The target was a Sel1 repeat family protein from Sphingomonadaceae.

Target sequence: MRPFVQQVIDGGMGKQDRLWARYWAIRDNQGNGHRMPILWHLAFRRDSTAMIELSSTFAKVGRIADPFSQSGLAYRAYRAGNALGAQHLAMNAFNRRDLSGYRHWLGQAARLGDHDAKAEHRRFETRLPHENAALIGRKRPHRTSDFE

Starting minibinder sequence: MSLEEFLLWEIIIEAIHKFMKKNGFSEDEIDNAILKILDVKDPEEFKEKFLKKLDEEGQEEFLKELKKVKKEKQ

Predicted structure:
Amino acid sequence: MRPFVQQVIDGGMGKQDRLWARYWAIRDNQGNGHRMPILWHLAFRRDSTAMIELSSTFAKVGRIADPFSQSGLAYRAYRAGNALGAQHLAMNAFNRRDLSGYRHWLGQAARLGDHDAKAEHRRFETRLPHENAALIGRKRPHRTSDFE
Amino acid sequence: MSLEEFLLWEIIIEAIHKFMKKNGFSEDEIDNAILKILDVKDPEEFKEKFLKKLDEEGQEEFLKELKKVKKEKQ
Repeated sequence: MRPFVQQVIDGGMGKQDRLWARYWAIRDNQGNGHRMPILWHLAFRRDSTAMIELSSTFAKVGRIADPFSQSGLAYRAYRAGNALGAQHLAMNAFNRRDLSGYRHWLGQAARLGDHDAKAEHRRFETRLPHENAALIGRKRPHRTSDFE
Repeated sequence: MSLEEFLLWEIIIEAIHKFMKKNGFSEDEIDNAILKILDVKDPEEFKEKFLKKLDEEGQEEFLKELKKVKKEKQ
């Protein structure tokens, strides 16, 4: 097991903090280098913030089954506990007029602690007319607004 | 950056990760290898700098891994 010359491994041990520090320094024009290797490496280490950054690099929405599409990266960030991943999937659903998907992903972002998603999910649940709520399988007590 | 360049970065970094893990390097050692060769303009330059750190046997092994990763992305 000797594929490396010594100087590749002589630089000491890297840390995620060093990776992010270098990333931000390059972004802020305070260091030389390219940012993309850092993002991809962090994504392969399952850093959910790096997955979000990569998904934001390309606007093209792919399928969740493609692990490196915008949707796939957002889903993986969600699976790692990042509420922003769920928020991105909610916006994808909203943009394609999928109200069931929008409601679902908002609920997931709220479950992960996104306070804005929690408020919007509650607003969606309480203000949707009763007949439209039935279309997406929601049941709730009738409210005065249902009869206005 | 083009979609082709974006995908090349993915392929090269995945190949480095897999190659170094197969050869017993820790995640921290992979971090350091990446950090030492960031002064590049594009993914081909990054790949070449990584290759130059390897002996001939390592270069052959890495290029095989790179080809395998590229095939998997098709």

All structures and outcomes described here came from prediction rather than measurement.

## Variant 1

With p.Phe25Tyr and p.Asp42Met, the binder was predicted to hold the target far less firmly than the starting design, the first template. Binder Phe25 had rested against target Phe4 and Ile9, while Asp42, in another loop, had grazed target His34. The variant could not be placed reliably, so contacts could not explain the loss.

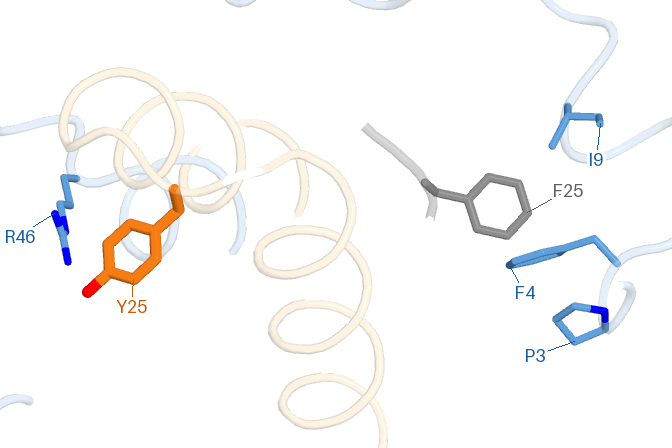
The p.Phe25Tyr change overlaid on the template's pose near target Phe4 and Ile9, with the old side chain gray, the new one orange and target residues blue. Dashes in these pictures mark polar contacts in a single prediction; only those that persist from model to model count as bonds in the text.

## Variant 2

Compared with the template, the binder carrying p.Met1Leu and p.Phe6Gln showed a gain in predicted affinity and replaced it. Residue 1 still touched target Met36. In helix 1, Phe6 had lain against target Met36, Trp40, Leu54, Thr57 and Phe58; glutamine kept Phe58 and hydrogen-bonded to the side chain and backbone of Thr57. A polar group may have suited this largely hydrophobic patch, although neither change was tested alone.

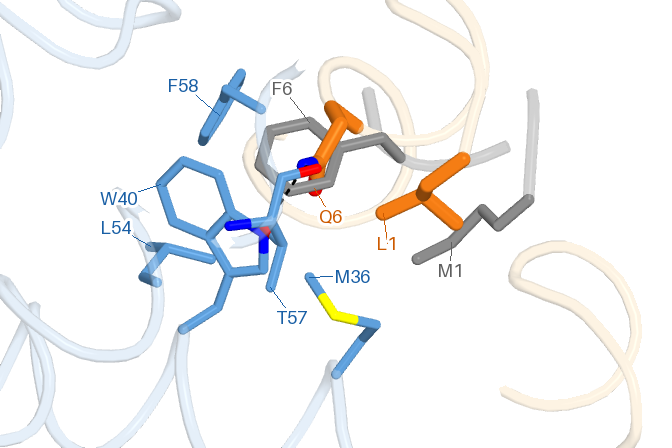
The p.Phe6Gln and p.Met1Leu changes near target Met36, Thr57 and Phe58.

## Variant 3

Once p.Glu29Pro and p.Ile34Leu were made, the modelled interaction was severely undermined. In helix 2, Glu29 had formed a salt bridge with target Arg2, and Ile34 had touched target His41. No dependable complex emerged. Proline removed a charge and may have distorted the helix, but leucine could also have contributed.

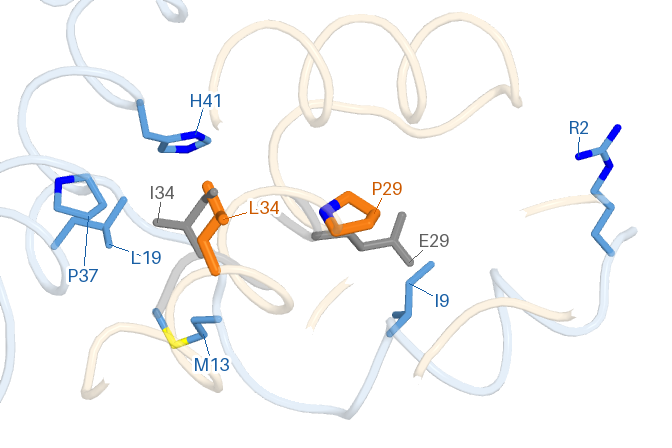
The p.Ile34Leu and p.Glu29Pro changes near target Arg2 and His41.

## Variant 4

Judged against the template, p.Glu10Gln and p.Lys36Gln conferred improved predicted binding, and both were kept. Binder residue 10 retained target Trp40 and Phe68 but lost Phe44, while residue 36 still only skimmed target Val8. Removing a charge beside aromatic rings may have helped; the contacts themselves offered no clear explanation.

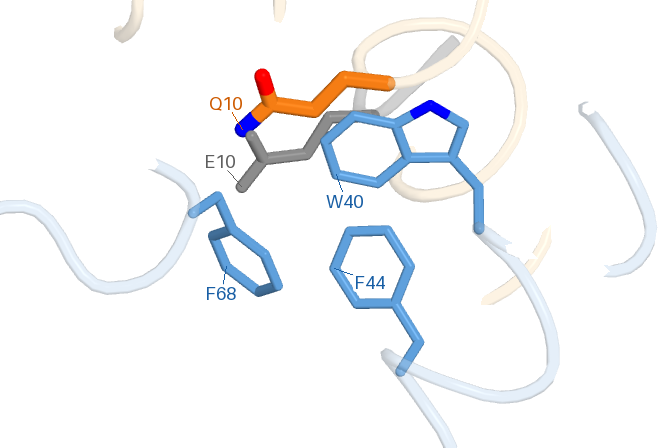
The p.Glu10Gln change beside target Trp40, Phe44 and Phe68.

## Variant 5

The next changes, p.Glu5Ala and p.Leu38Gln, gave a binder predicted to be about as tight as the template, which stayed. Residue 5 lost a marginal contact with target His34. At loop position 38, glutamine kept target Arg22 and Ile38, lost Pro37 and added a hydrogen bond to the His34 backbone, perhaps an even trade.

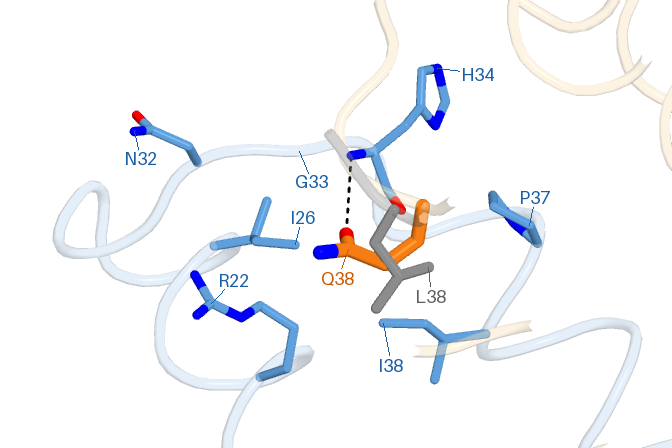
The p.Leu38Gln change among target Arg22, His34, Pro37 and Ile38.

## Variant 6

Computed binding strength for the p.Leu38Trp and p.Asp55Trp variant was far lower than for the template. Binder Leu38 had nestled among target Arg22, Pro37 and Ile38, and Asp55 had shared a backbone hydrogen bond with target Pro3. Tryptophan may have been too bulky at either loop site, but no reliable arrangement was found to show this.

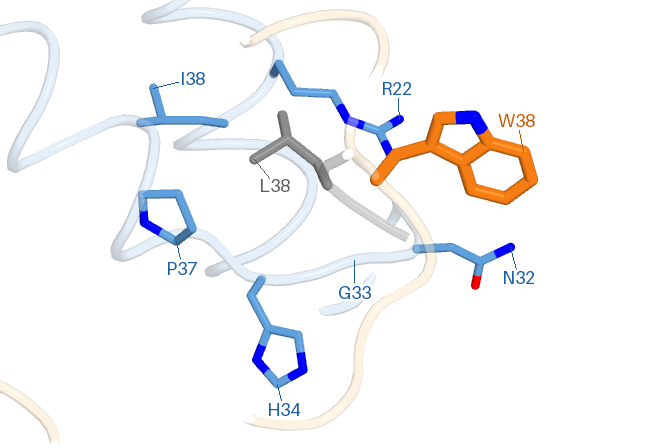
The p.Leu38Trp change near target Arg22, Pro37 and Ile38.

## Variant 7

With p.Ile13Val and p.Glu27Asp, the binder was expected to hold the target about as firmly, and the template stood. Val13 touched target Pro37, Trp40, His41 and Phe44, as isoleucine had, and Asp27 preserved the salt bridge to target Arg45. Both sites apparently tolerated shorter side chains of similar chemistry.

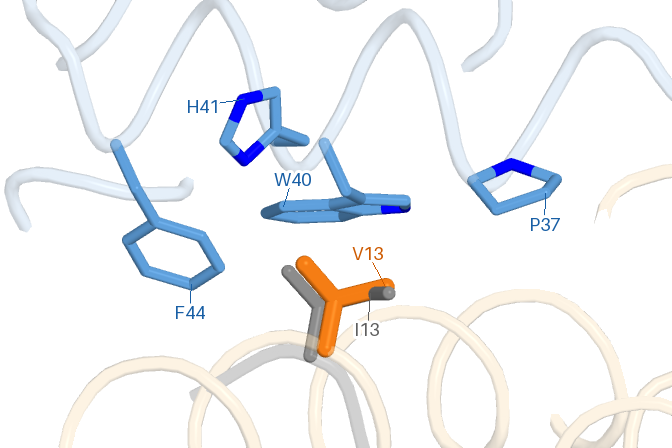
The p.Ile13Val change against target Pro37, Trp40, His41 and Phe44.

## Variant 8

Compared with the template, the binder carrying p.Gln6Arg and p.Gln36Met showed essentially unchanged predicted affinity and was not adopted. Binder Gln6 had hydrogen-bonded to target Trp40 and Thr57; arginine kept only the contact with Phe58. Binder Met36 settled more closely against target Val8. Either those hydrogen bonds were dispensable or methionine offset their loss.

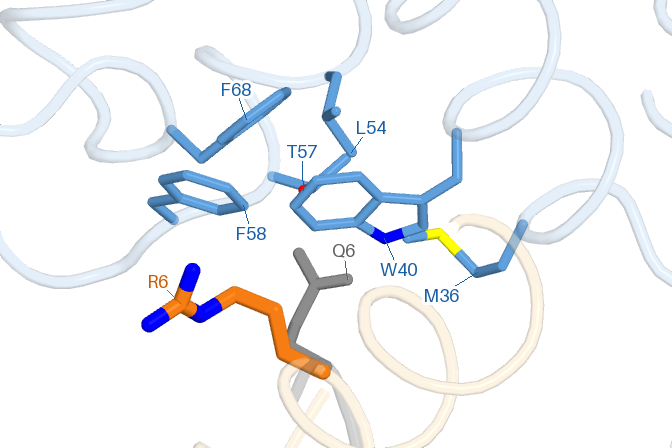
The p.Gln6Arg change near target Trp40, Thr57 and Phe58.

## Variant 9

Once p.Asn23Glu and p.Asp55Lys were made, the modelled interaction was preserved, and the template remained. Both positions still touched target Pro3. Binder Lys55 kept the backbone hydrogen bond there, added one to the backbone of target Arg2 and reached target Phe4, without evident benefit.

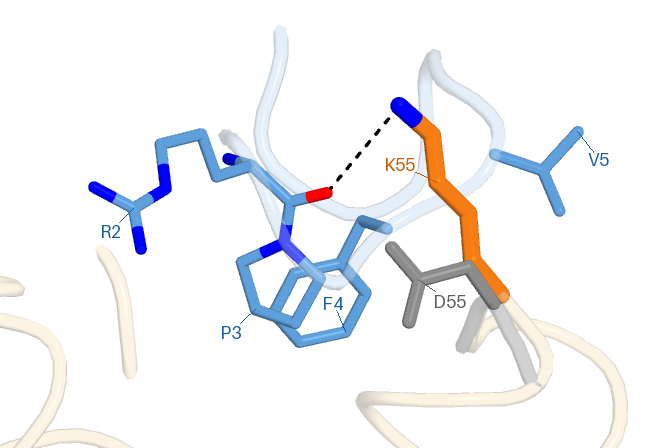
The p.Asp55Lys change beside target Arg2, Pro3 and Phe4.

## Variant 10

Judged against the template, p.Gln6Phe and p.Glu29Asp conferred diminished predicted binding. Binder Phe6 regained target Met36 and Leu54 but gave up the hydrogen bond to Thr57. The shorter Asp29 touched target Ile9 instead of pairing with target Arg2. Either change could have been responsible.

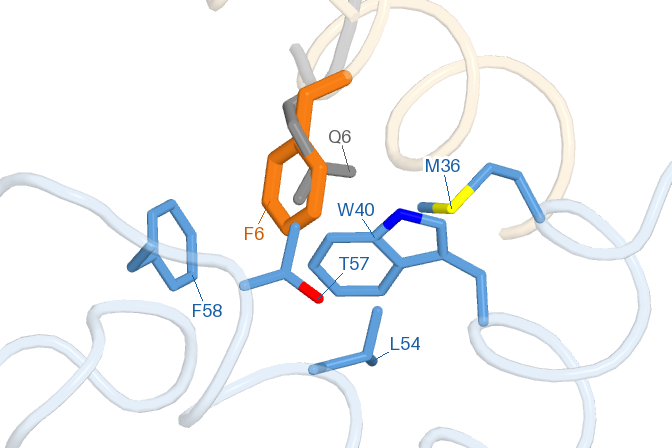
The p.Gln6Phe change among target Met36, Trp40, Leu54 and Thr57.

## Variant 11

Combining p.Ile13Lys and p.Phe25Met produced a binder predicted to be far looser than the template, with no trustworthy placement. Binder Ile13 had sat among target Pro37, Trp40, His41 and Phe44, where burying a charge would probably be costly. Removing the binder's Phe25 ring from target Arg2, Pro3 and Phe4 may also have mattered.

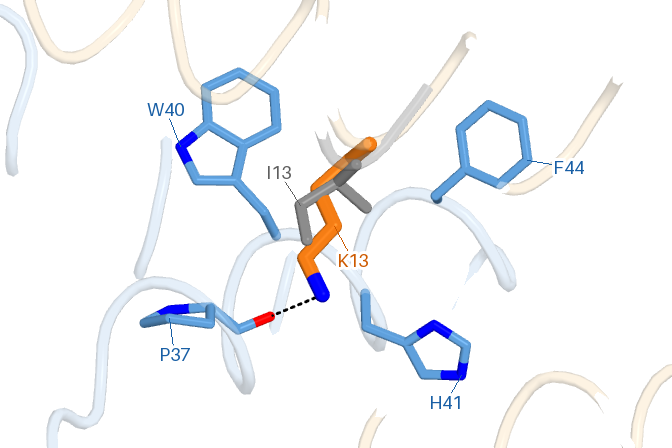
The p.Ile13Lys change near target Pro37, Trp40, His41 and Phe44.

## Variant 12

Predicted binding strength for the p.Gln6Phe and p.Leu7Ile variant was lower than for the template. Binder residue 7 made no lasting target contact before or after, while Phe6 exchanged hydrogen bonds to target Trp40 and Thr57 for wider hydrophobic packing. Together with variant 10, this suggested that position 6 preferred a polar side chain to a ring.

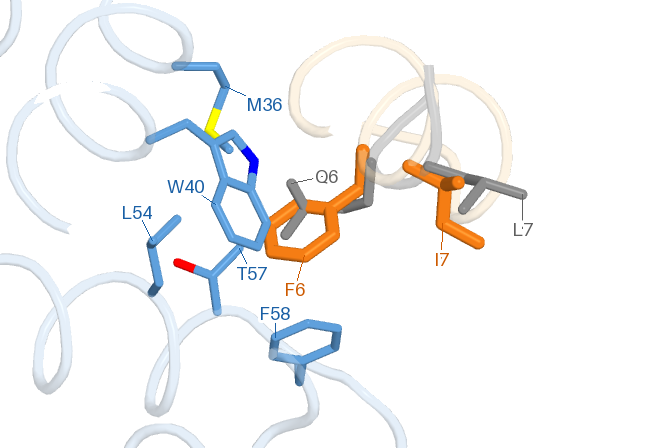
The p.Gln6Phe and p.Leu7Ile changes with target Trp40, Thr57 and Phe58.

## Variant 13

With p.Gln10Phe and p.Phe46Leu, the binder was predicted to hold the target more firmly and became the template. Phe10 kept target Trp40 and Phe68 and added Phe44 and Pro67, whereas Leu46 in helix 3 largely withdrew from target Pro37. A ring joining the target's aromatic cluster was the likelier cause, though it was not isolated.

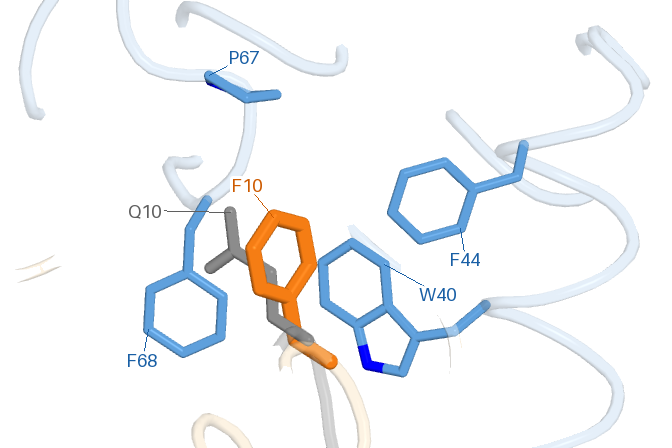
The p.Gln10Phe change among target Trp40, Phe44, Pro67 and Phe68.

## Variant 14

Compared with the template, the binder carrying p.Leu7Ala and p.Phe50Leu showed similar computed affinity and was set aside. Ala7 still touched target Phe68, and Leu50 still touched target Phe4, suggesting that neither contact required the larger side chain.

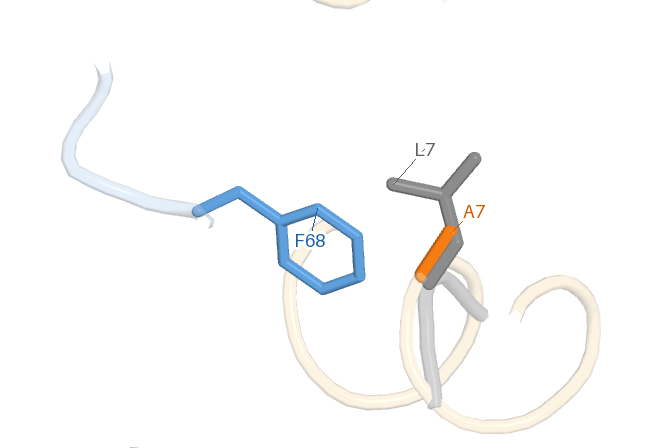
The p.Leu7Ala change beside target Phe68.

## Variant 15

Once p.Asp31Glu and p.Leu38Ile were made, the predicted interaction was greatly weakened. In helix 2, Glu31 kept the salt bridge to target Arg45 but lost aspartate's hydrogen bond to target His41. Binder Ile38 retained leucine's packing partners. The longer acid may therefore have fitted poorly, although isoleucine's different branching could not be excluded.

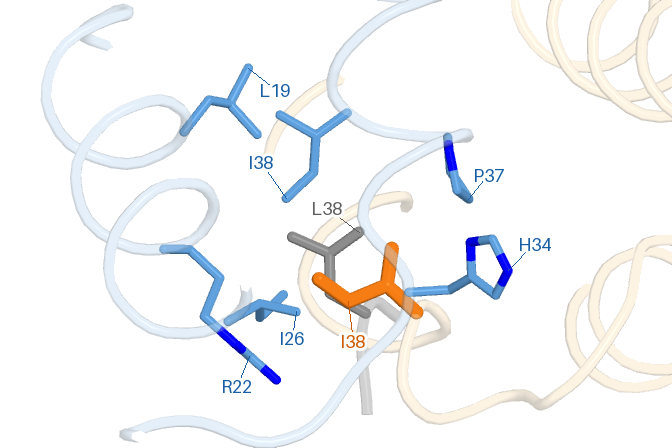
The p.Leu38Ile change among target Arg22, Pro37 and Ile38.

## Variant 16

Judged against the template, p.Phe25Tyr and p.Lys53Leu left predicted binding much the same, and neither was kept. Tyr25 retained target Arg2 and Phe4 but lost Val8, and Leu53 maintained the backbone hydrogen bond to target Val5. Tolerance of tyrosine here cast suspicion on p.Asp42Met in variant 1, although the templates differed.

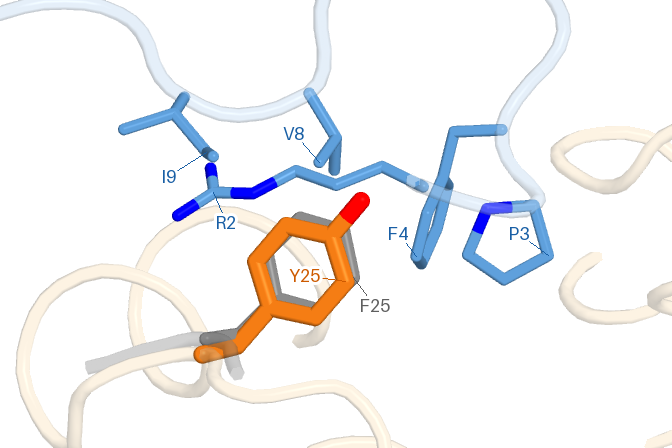
The p.Phe25Tyr change near target Arg2, Phe4 and Val8.

## Variant 17

Pairing p.Phe10Gln with p.Leu35Glu yielded a binder modelled as looser than the template. Gln10 lost target Phe44 and Pro67, consistent with the value of a ring there. Binder Leu35 had lain along target Lys15, Arg18 and Leu19; glutamate lost Lys15 and formed a salt bridge with Arg18, which evidently did not compensate.

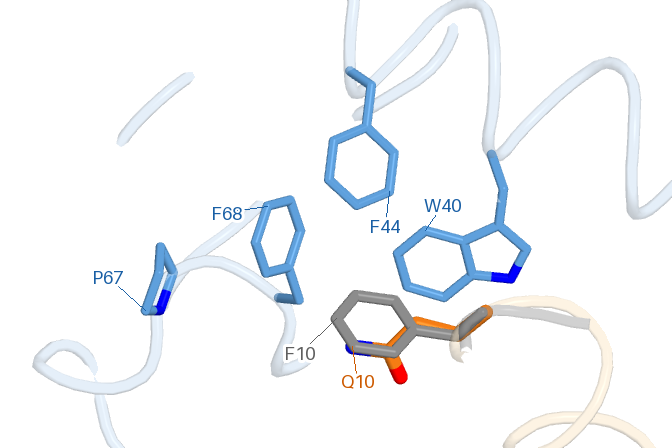
The p.Phe10Gln change near target Trp40, Phe44, Pro67 and Phe68.

## Variant 18

Expected binding strength for the p.Asp31Asn and p.Leu38Lys variant was far below the template's. Asn31 hydrogen-bonded to target His41 and Arg45 but, being neutral, lost the salt bridge. Binder Lys38 left target Pro37 and Ile38 and only brushed Arg22, whose like charge may have repelled it. The two effects could not be separated.

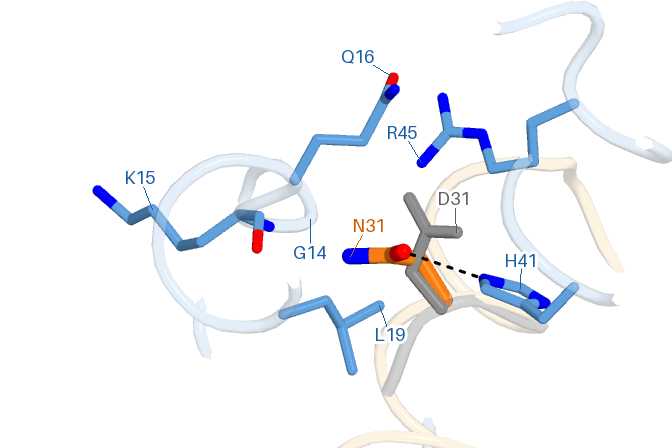
The p.Asp31Asn change near target Lys15, His41 and Arg45.

## The final design

Variant 13 was the best overall, with far better predicted binding than the start. It carried p.Met1Leu, p.Phe6Gln, p.Glu10Phe, p.Lys36Gln and p.Phe46Leu, and its interface was modelled with confidence.

Final sequence: LSLEEQLLWFIIIEAIHKFMKKNGFSEDEIDNAILQILDVKDPEELKEKFLKKLDEEGQEEFLKELKKVKKEKQ

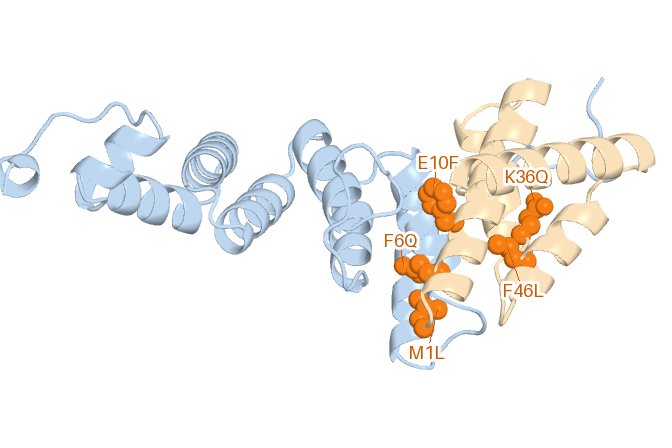
The final complex, with the target pale blue, the binder pale orange and side chains differing from the start as orange spheres.

As far as paired changes could show, the predictions favored a binder whose first helix offered a ring at position 10 to target Trp40, Phe44, Pro67 and Phe68, a compact hydrophobic residue at 13, and a polar residue at 6 near target Thr57. In helix 2, they favored aspartate at 31 for target His41 and Arg45, glutamate at 29 for target Arg2, and either acid at 27. Leucine or glutamine suited binder position 38, and an aromatic residue suited 25, while 53 and 55 hydrogen-bonded through their backbones and tolerated other side chains.

The predictions argued against phenylalanine at binder position 6, lysine at 13, proline at 29, a longer or neutral residue at 31, tryptophan, lysine or possibly isoleucine at 38, and methionine at 42.